# Shaping a minibinder against a bacterial DUF2958 protein

The binder covers a patch of a bacterial DUF2958 domain-containing protein where leucine and tryptophan side chains lie beside a helix ending in a tyrosine, followed by a short loop. It is a 77-residue minibinder that meets this surface mainly with its first and fourth helices.

Target sequence: MSMRTTDPAFDLMPREIREAIPALYAQDGKGDEATVYVKFFLPATSWTWYATEFDPEDGIFFGLVVGHETELGNFALAELQQVSRYSGAILVERDLYFTPKTLAEVRRELAGQR

Starting binder: NAEGLTPEEQERRARRLFELFSGMIDMLSEAHAAEVRRMILAGRPADEILDFLFEHVEPPPMIQQQMRALAEAARRQ

Computed backbone of the complex, before any changes:
């Protein structure tokens, strides 16, 4: 393990989140009342991911992706972890201060930032 | 684009781009890597350099968008 991998922000799926986040489709039907369990971000950019569900077999999240647009969609843990291969040293980080909240709450926070 | 920058700013810009693009440069043939280094030193716009990198490295589309965002952040002084 490199020195950077001991920083908790670079452990994107620690055990407590893996145990709490439900499987894909488990929050179907909740709409914006679905709970977001974890937030990731790419430093220096507006790229942000809010995950509501995770499939540990395939490494696939569902959640809100903030990029050029803000859209619900799937995204892979591996893609988040691999950004540094292309960027050299810049890594996607887990927001260590994020606490679980609904998609509705997340959307209100994003709208207030505009 | 390095136009309008002081020599010190141009050098910092080049260093930042070398660092930011290092992962993709390592994936290229030596000929393509040399071309990218020449583009950086010539002060070519970062988007043009990224077009070349993406043509030859072919990262996933989401990573391409993220790399453009990182390059834009690196341009700011």
């Amino acid at each position: 393990m490199s020195m950077r991998t001991t920083d908790p922000a670079f452990d994107l799926m620690p055990r407590e989140i893996r145990e709490a986040i439900p499987a894909l489709y488990a929050q179907d039907g909740k709409g914006d009342e679905a709970t977001v369990y974890v937030k990731f971000f790419l430093p220096a950019t507006s790229w942000t991911w809010y995950a509501t569900e995770f499939d540990p077999e395939d490494g696939i999240f569902f959640g809100l992706v903030v990029g050029h647009e803000t859209e619900l969609g799937n995204f892979a843990l591996a893609e988040l972890q691999q950004v540094s291969r292309y960027s050299g040293a810049i890594l996607v980080e887990r927001d260590l201060y994020f606490t679980p909240k609904t998609l509705a709450e997340v959307r209100r926070e994003l709208a207030g930032q505009r | 684009n390095a136009e309008g920058l002081t020599p010190e700013e141009q050098e910092r810009r080049a260093r930042r781009l070398f660092e930011l693009f290092s992962g993709m440069i390592d994936m290229l043939s030596e000929a393509h890597a040399a071309e990218v280094r020449r583009m950086i030193l010539a002060g070519r716009p970062a988007d043009e350099i990224l077009d070349f990198l993406f043509e030859h490295v072919e990262p996933p589309p989401m990573i391409q968008q993220q790399m453009r965002a990182l390059a834009e952040a690196a341009r700011r002084q």

Each variant is made from the baseline, the best design so far, and compared with it. All structures and binding effects here come from computation, not experiment.

## 1. Gln65 to Met

The binder's Gln65, in helix 4, rests against the target's Trp47. With methionine there, predicted binding is about the same, and the baseline stays. Met65 keeps Trp47 and also reaches the target's His68, so an added contact need not be a gain.

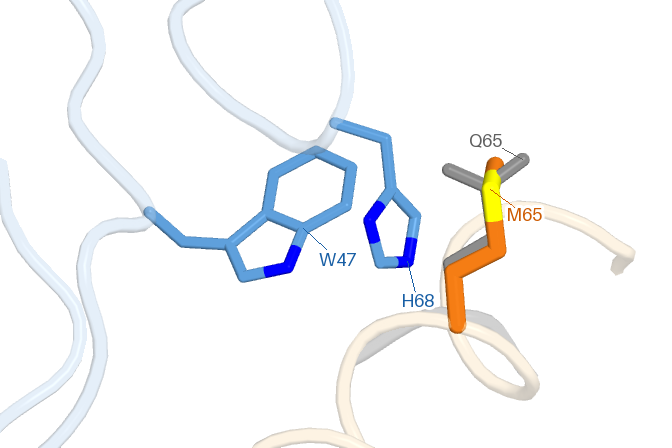
Gln65 to Met, with the old side chain gray, the new one orange, and target residues Trp47 and His68 blue. Here and below, any dashes link polar atoms that lie close in one sampled model; only those that persist from model to model count as bonds in the text.

## 2. Ala73 to Val

Further along helix 4, Ala73 touches the target's Ala44. The valine variant ranks worse and is dropped. Val73 meets the same partner and no other; its branched side chain may fit less easily, and it favors a helix less than alanine does.

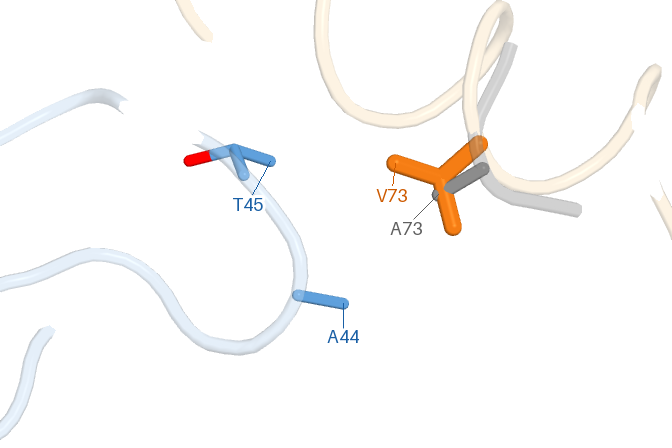
Ala73 to Val, beside target residues Ala44 and Thr45.

## 3. Met24 to Phe and Ile63 to Ala

Met24 in helix 1 and Ile63 in helix 4 both lie against the target's Tyr86. Together, these mutations are expected to hurt. Both new residues still touch Tyr86, and binder positions 23 and 24 gain backbone hydrogen bonds to it, while Gln66 trades the target's Trp47 for Val83. The rearrangement may not make up for isoleucine's lost bulk, though neither mutation is isolated.

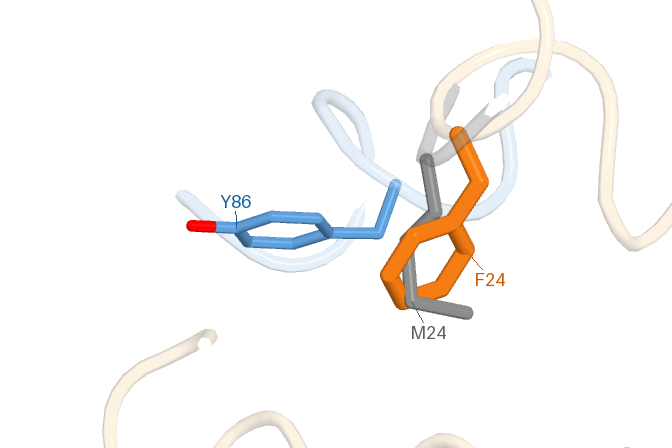
Met24 to Phe, beside the target's Tyr86.

## 4. Ser22 to Asn and Met27 to Thr

In helix 1, Ser22 grazes the target's Gly88, and Met27 lies across its Arg85 and Tyr86. Predicted binding is far weaker for this pair. The variant cannot be placed reliably on the target, so its contacts are unknown. Losing methionine's long nonpolar reach is one possible cause.

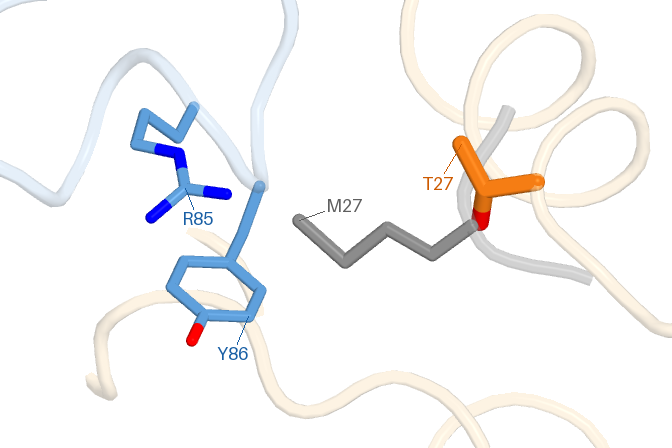
Met27 to Thr, laid onto the baseline's pose, with target residues Arg85 and Tyr86.

## 5. Gly23 to Pro and Gln66 to Leu

Gly23 in helix 1 only brushes the target's Arg85, Tyr86 and Gly88, while Gln66 in helix 4 sits against its Leu42, Trp47 and Trp49. This variant is far superior by the score and becomes the baseline.

Pro23 settles onto the target's Tyr86, Ser87 and Gly88, and the binder's Pro60 now meets Tyr86. Leu66 keeps glutamine's partners but offers them hydrocarbon in place of an amide, which is costly to take out of water. Either mutation could account for the gain.

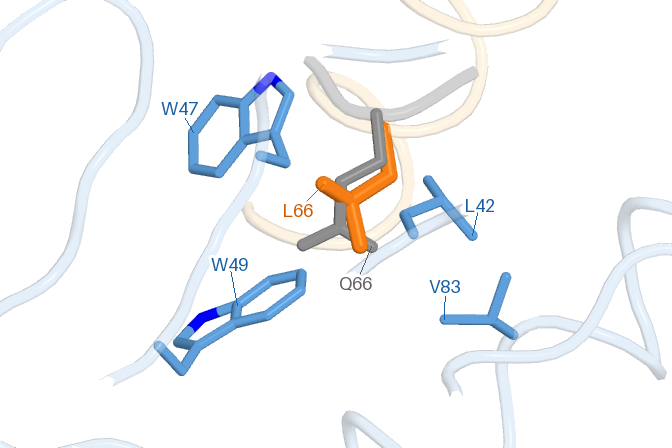
Gln66 to Leu, among target residues Leu42, Trp47, Trp49 and Val83.

## 6. Ala74 to Leu

Ala74, in helix 4, has no lasting contact with the target. Leucine makes predicted binding stronger and joins Pro23 and Leu66 in the baseline. Leu74 has no steady partner either, although the binder's Leu20 gains a backbone hydrogen bond to the target's Gly88. Local contacts do not explain the result; leucine may act indirectly by steadying the binder's fold.

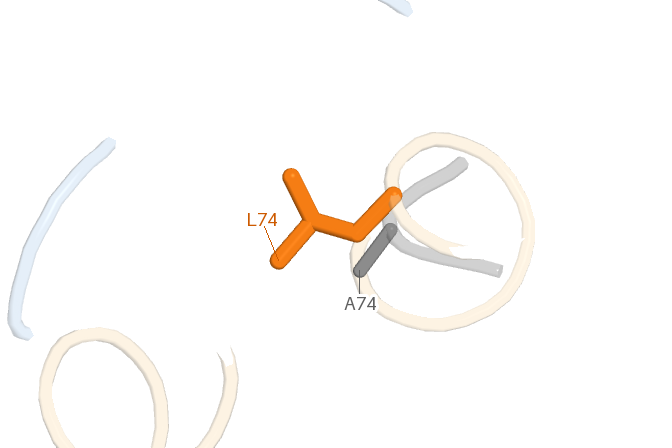
Ala74 to Leu, with no target residue near enough to draw.

## 7. Val57 to Trp and Leu66 to Ile

Val57 in helix 3 touches the target's Tyr86, and Leu66 covers its Leu42, Trp47 and Trp49. The double mutation ranks far worse. Both positions keep their partners, with Ile66 adding Val83, and binder residues Met62 and Gln65 reach the target's Trp47 and His68 respectively. However, the binder's Met27 and Pro60 lose Tyr86, suggesting that the bulky tryptophan disturbs the packing around it.

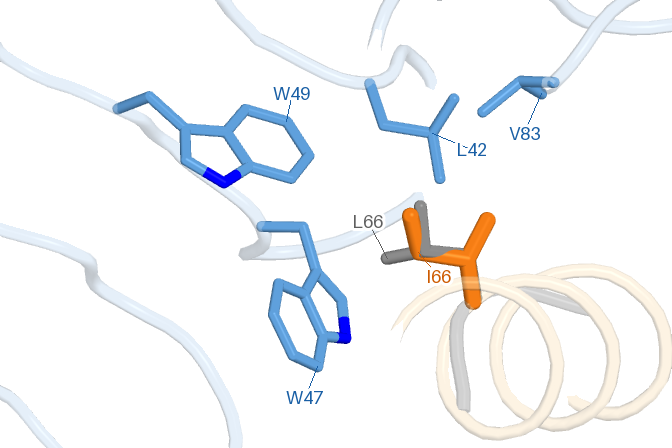
Leu66 to Ile, with target residues Leu42, Trp47, Trp49 and Val83.

## 8. Ile63 to Ser and Leu70 to His

In the baseline, Ile63 contacts the target's Gln82, Val83 and Tyr86, while Leu70, on the same face of helix 4, contacts its Leu42, Thr45 and Ile90. The mutations are expected to hurt badly. No dependable bound arrangement emerges, plausibly because both put polar groups on a face that meets largely nonpolar surface.

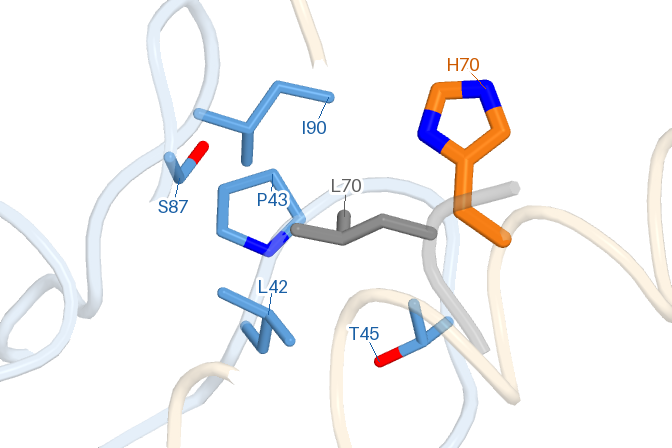
Leu70 to His, laid onto the baseline's pose, with target residues Leu42, Pro43, Thr45, Ser87 and Ile90.

## 9. Met27 to Phe and Ala69 to Leu

Met27 leans on the target's Tyr86, and Ala69 in helix 4 on its Thr45. Enlarging both gives a variant that is far inferior by the score. Its position on the target is uncertain, so contacts offer no explanation. Both replacements are nonpolar, which points to size or shape as the trouble.

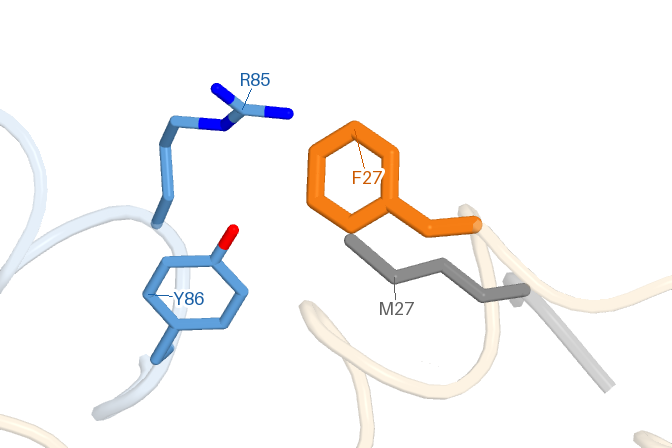
Met27 to Phe, near target residues Arg85 and Tyr86.

## 10. Ala14 to Thr and Pro23 to Gly

Ala14 in helix 1 makes no steady target contact, whereas Pro23 lies on the target's Tyr86, Ser87 and Gly88. The ranking hardly moves, and the baseline keeps Ala14 and Pro23.

Gly23 only skims the surface. The binder loses its hydrogen bond from Leu20 to Gly88 and the contacts of Pro60 with Tyr86 and Ile63 with Val83, while Met27 regains Arg85. Unless Thr14 is compensating, proline matters little, which suggests that Leu66 supplies most of the gain in variant 5.

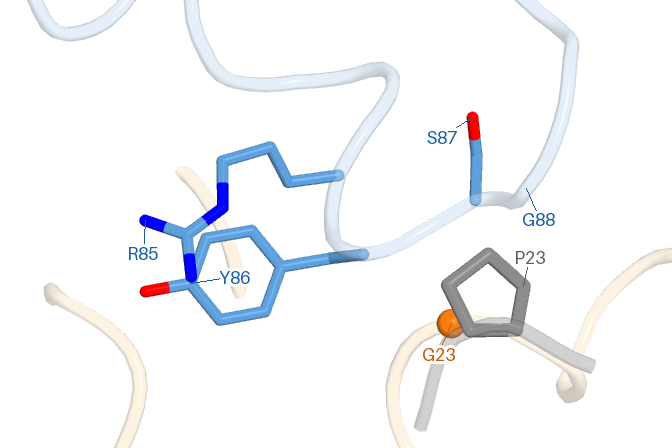
Pro23 to Gly, with target residues Arg85, Tyr86, Ser87 and Gly88.

## 11. Met67 to Phe and Leu70 to Arg

Met67 in helix 4 meets the target's Tyr86 and Ser87, and Leu70 its Leu42, Thr45 and Ile90. Predicted binding becomes far weaker, and the modelled complex is too uncertain to read. Burying arginine's charge among nonpolar residues is a likely cost, though the rigid phenylalanine ring may also fit poorly.

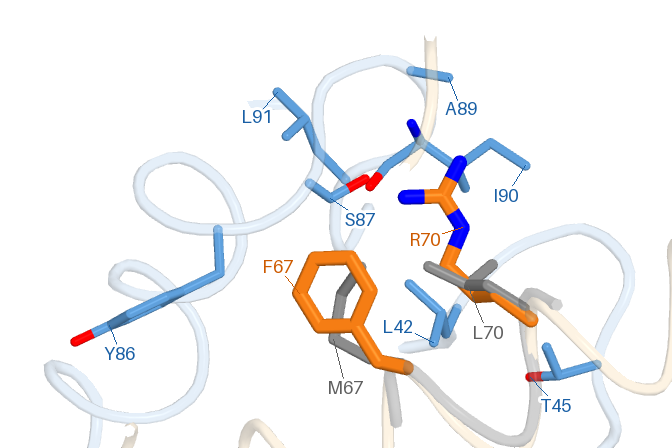
Leu70 to Arg and Met67 to Phe, laid onto the baseline's pose, with target residues including Leu42, Thr45, Tyr86, Ser87 and Ile90.

## 12. Glu19 to Arg and Leu66 to Asn

Glu19 in helix 1 touches the target's Ala89, and Leu66 its Leu42, Trp47 and Trp49. This variant is inferior by the score. Arg19 comes close to the target's Arg4, another positive charge, and the polar Asn66 loses Trp47. Repulsion, poorer nonpolar packing or both could be responsible.

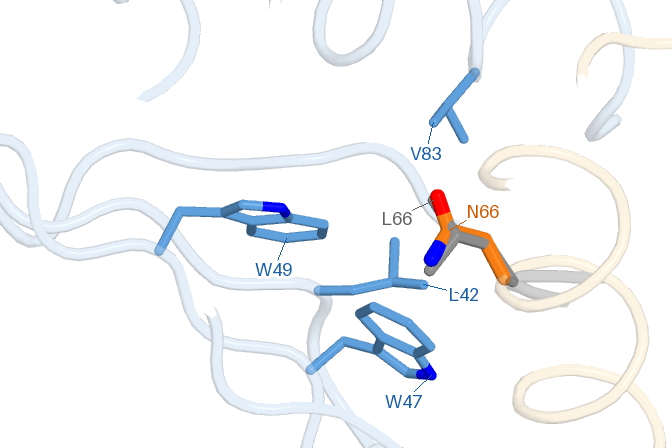
Leu66 to Asn, among target residues Leu42, Trp47, Trp49 and Val83.

## 13. Pro23 to Leu and Leu70 to Val

Pro23 sits on the target's Tyr86, Ser87 and Gly88, while Leu70 spans its Leu42, Thr45 and Ile90. The pair ranks far worse. Leu23 adds the target's Arg85, but Val70 no longer reaches Thr45, and the binder's Met67 loses Tyr86. A looser fit along helix 4 is plausible, although Leu23 may share the blame.

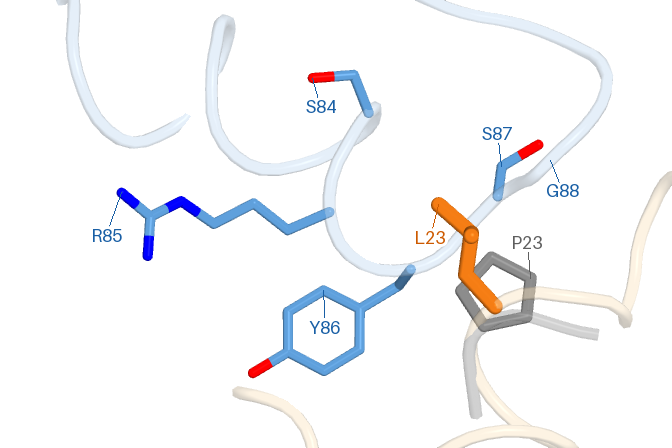
Pro23 to Leu, beside target residues Ser84 through Gly88.

## 14. Leu66 to Val

Here Leu66, the partner of the target's Leu42, Trp47 and Trp49, changes alone. Valine is expected to hurt. It keeps those contacts and adds Val83, yet the binder's Leu20 loses its hydrogen bond, and Pro23 leaves the target's Ser87 and Gly88. The shorter side chain may shift how the whole binder sits.

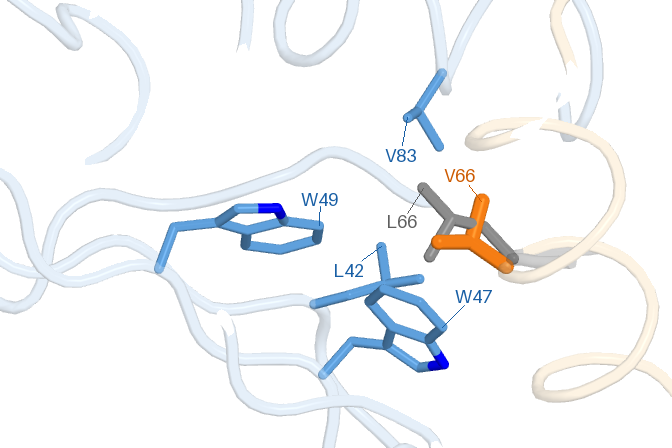
Leu66 to Val, with target residues Leu42, Trp47, Trp49 and Val83.

## 15. Glu19 to Asp

Glu19 rests on the target's Ala89, and aspartate carries the same charge on a shorter side chain. Predicted binding is essentially unchanged, so Glu19 stays. Asp19 makes only glancing contact with the target's Gly88 and Ala89, which suggests that close packing here contributes little.

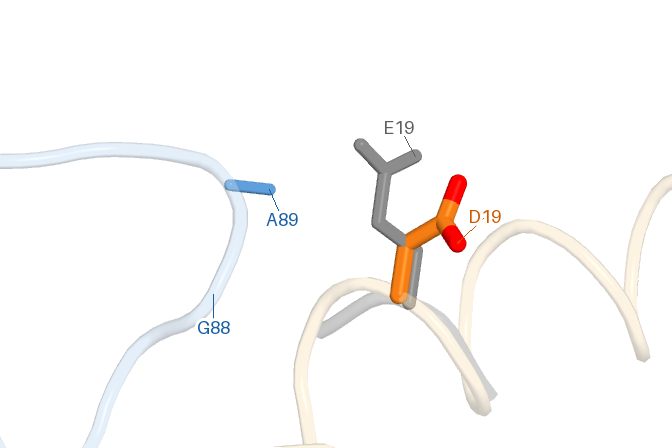
Glu19 to Asp, near target residues Gly88 and Ala89.

## 16. Leu66 to Glu

This mutation puts an acidic side chain where Leu66 meets the target's Leu42, Trp47 and Trp49. By the score, the result is far inferior. Glu66 touches the very same residues, so the likely cause is chemistry: a carboxylate gives up water, and these partners offer no opposite charge in return.

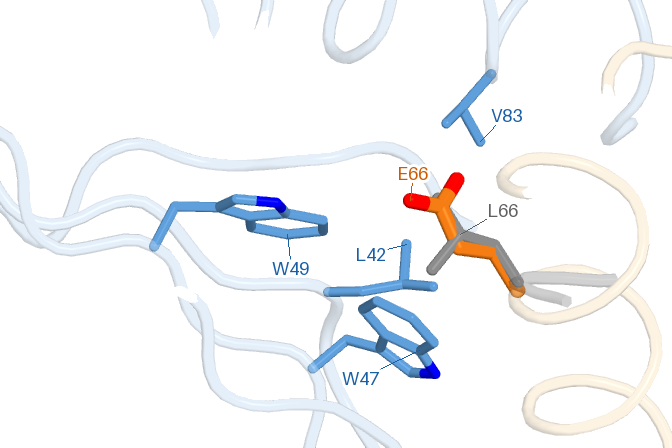
Leu66 to Glu, among target residues Leu42, Trp47, Trp49 and Val83.

## 17. Leu20 to Pro

Leu20 in helix 1 touches the target's Ser87 and forms a backbone hydrogen bond with its Gly88. Proline leaves predicted binding weaker. The hydrogen bond survives, but the Ser87 contact goes, and the binder's Leu70 loses the target's Leu42. Proline may distort the helix here as well as removing useful bulk.

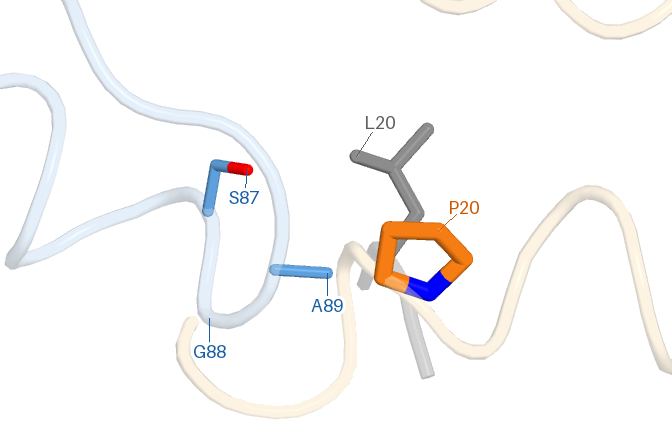
Leu20 to Pro, beside target residues Ser87, Gly88 and Ala89.

## 18. Leu66 to Ile

Leu66, against the target's Leu42, Trp47 and Trp49, now becomes isoleucine with Val57 left intact. The variant ranks worse. Like valine, Ile66 adds the target's Val83, while Leu20 loses its hydrogen bond and Pro23 slips off Ser87 and Gly88; the binder's Met62 gains Trp47. Branching next to the backbone, common to both residues, probably suits this site less well. The larger drop in variant 7 implies a further cost from Trp57.

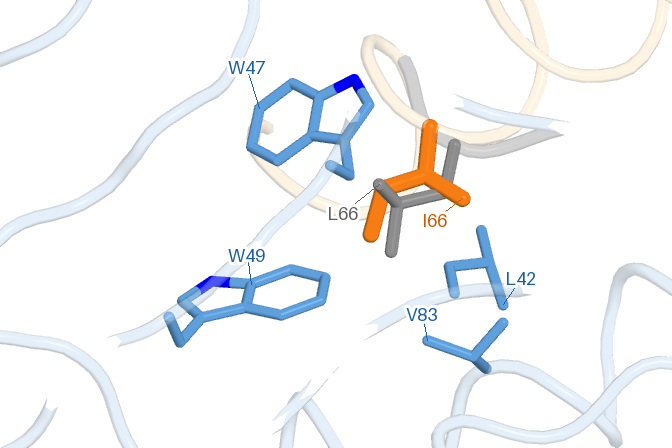
Leu66 to Ile, beside target residues Leu42, Trp47, Trp49 and Val83.

## 19. Pro59 to Ala and Met62 to Gln

Pro59, in the loop before helix 4, touches the target's Tyr86, and Met62 touches its Glu79. The variant ranks about level with the baseline, which is retained. Ala59 still meets Tyr86, while Gln62 merely brushes the target's Trp47, Trp49 and Glu79. The binder's Pro60 loses Tyr86, but Glu58 gains a backbone hydrogen bond to it, perhaps offsetting the loss.

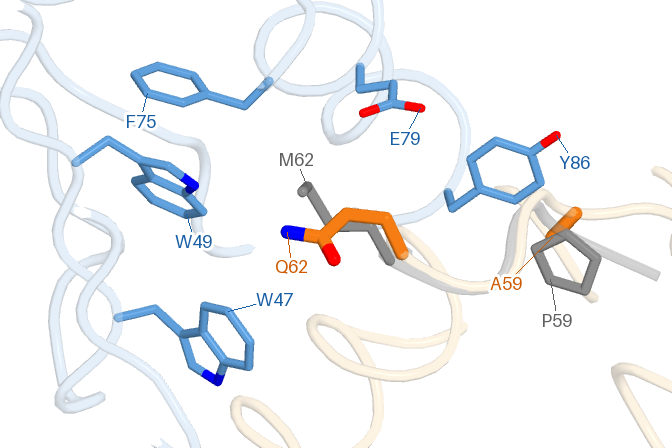
Met62 to Gln and Pro59 to Ala, with target residues Trp47, Trp49, Phe75, Glu79 and Tyr86.

## What this target wants from a binder

The best design is variant 6, which carries Gly23 to Pro, Gln66 to Leu and Ala74 to Leu. It ranks far better than the start, and its interface is predicted with confidence.

Final binder: NAEGLTPEEQERRARRLFELFSPMIDMLSEAHAAEVRRMILAGRPADEILDFLFEHVEPPPMIQQLMRALAEALRRQ

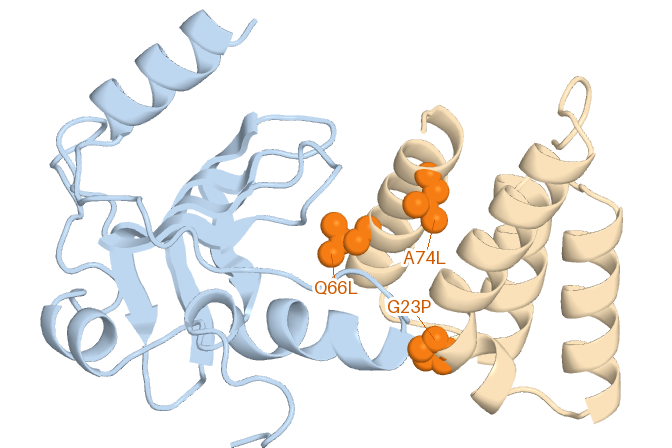
The final complex, with the target pale blue, the binder pale orange, and side chains that differ from the start as orange spheres.

The predictions favor a well-fitted nonpolar face on helix 4. The clearest preference is for leucine at binder position 66, against the target's Leu42, Trp47 and Trp49: valine and isoleucine rank worse, and glutamate far worse. Leu70 also appears important, since every variant replacing it ranks far worse, though each carries a second mutation. Alanine is favored over valine at 73, and leucine over alanine at 74, outside the contact surface.

Around the target's Tyr86, the favored design keeps the nonpolar Met24, Met27, Val57, Ile63 and Met67. Variants that put aromatic or smaller residues there rank lower, again always with paired mutations. Leu20 is preferred to proline beside the target's Ser87 and Gly88, while positions 19, 23, 59, 62 and 65 each tolerate at least one substitution.

Overall, the predictions argue against charged or polar residues in the nonpolar center and against added bulk around Tyr86. They favor side chains of suitable shape and chemistry over those that simply touch more of the target.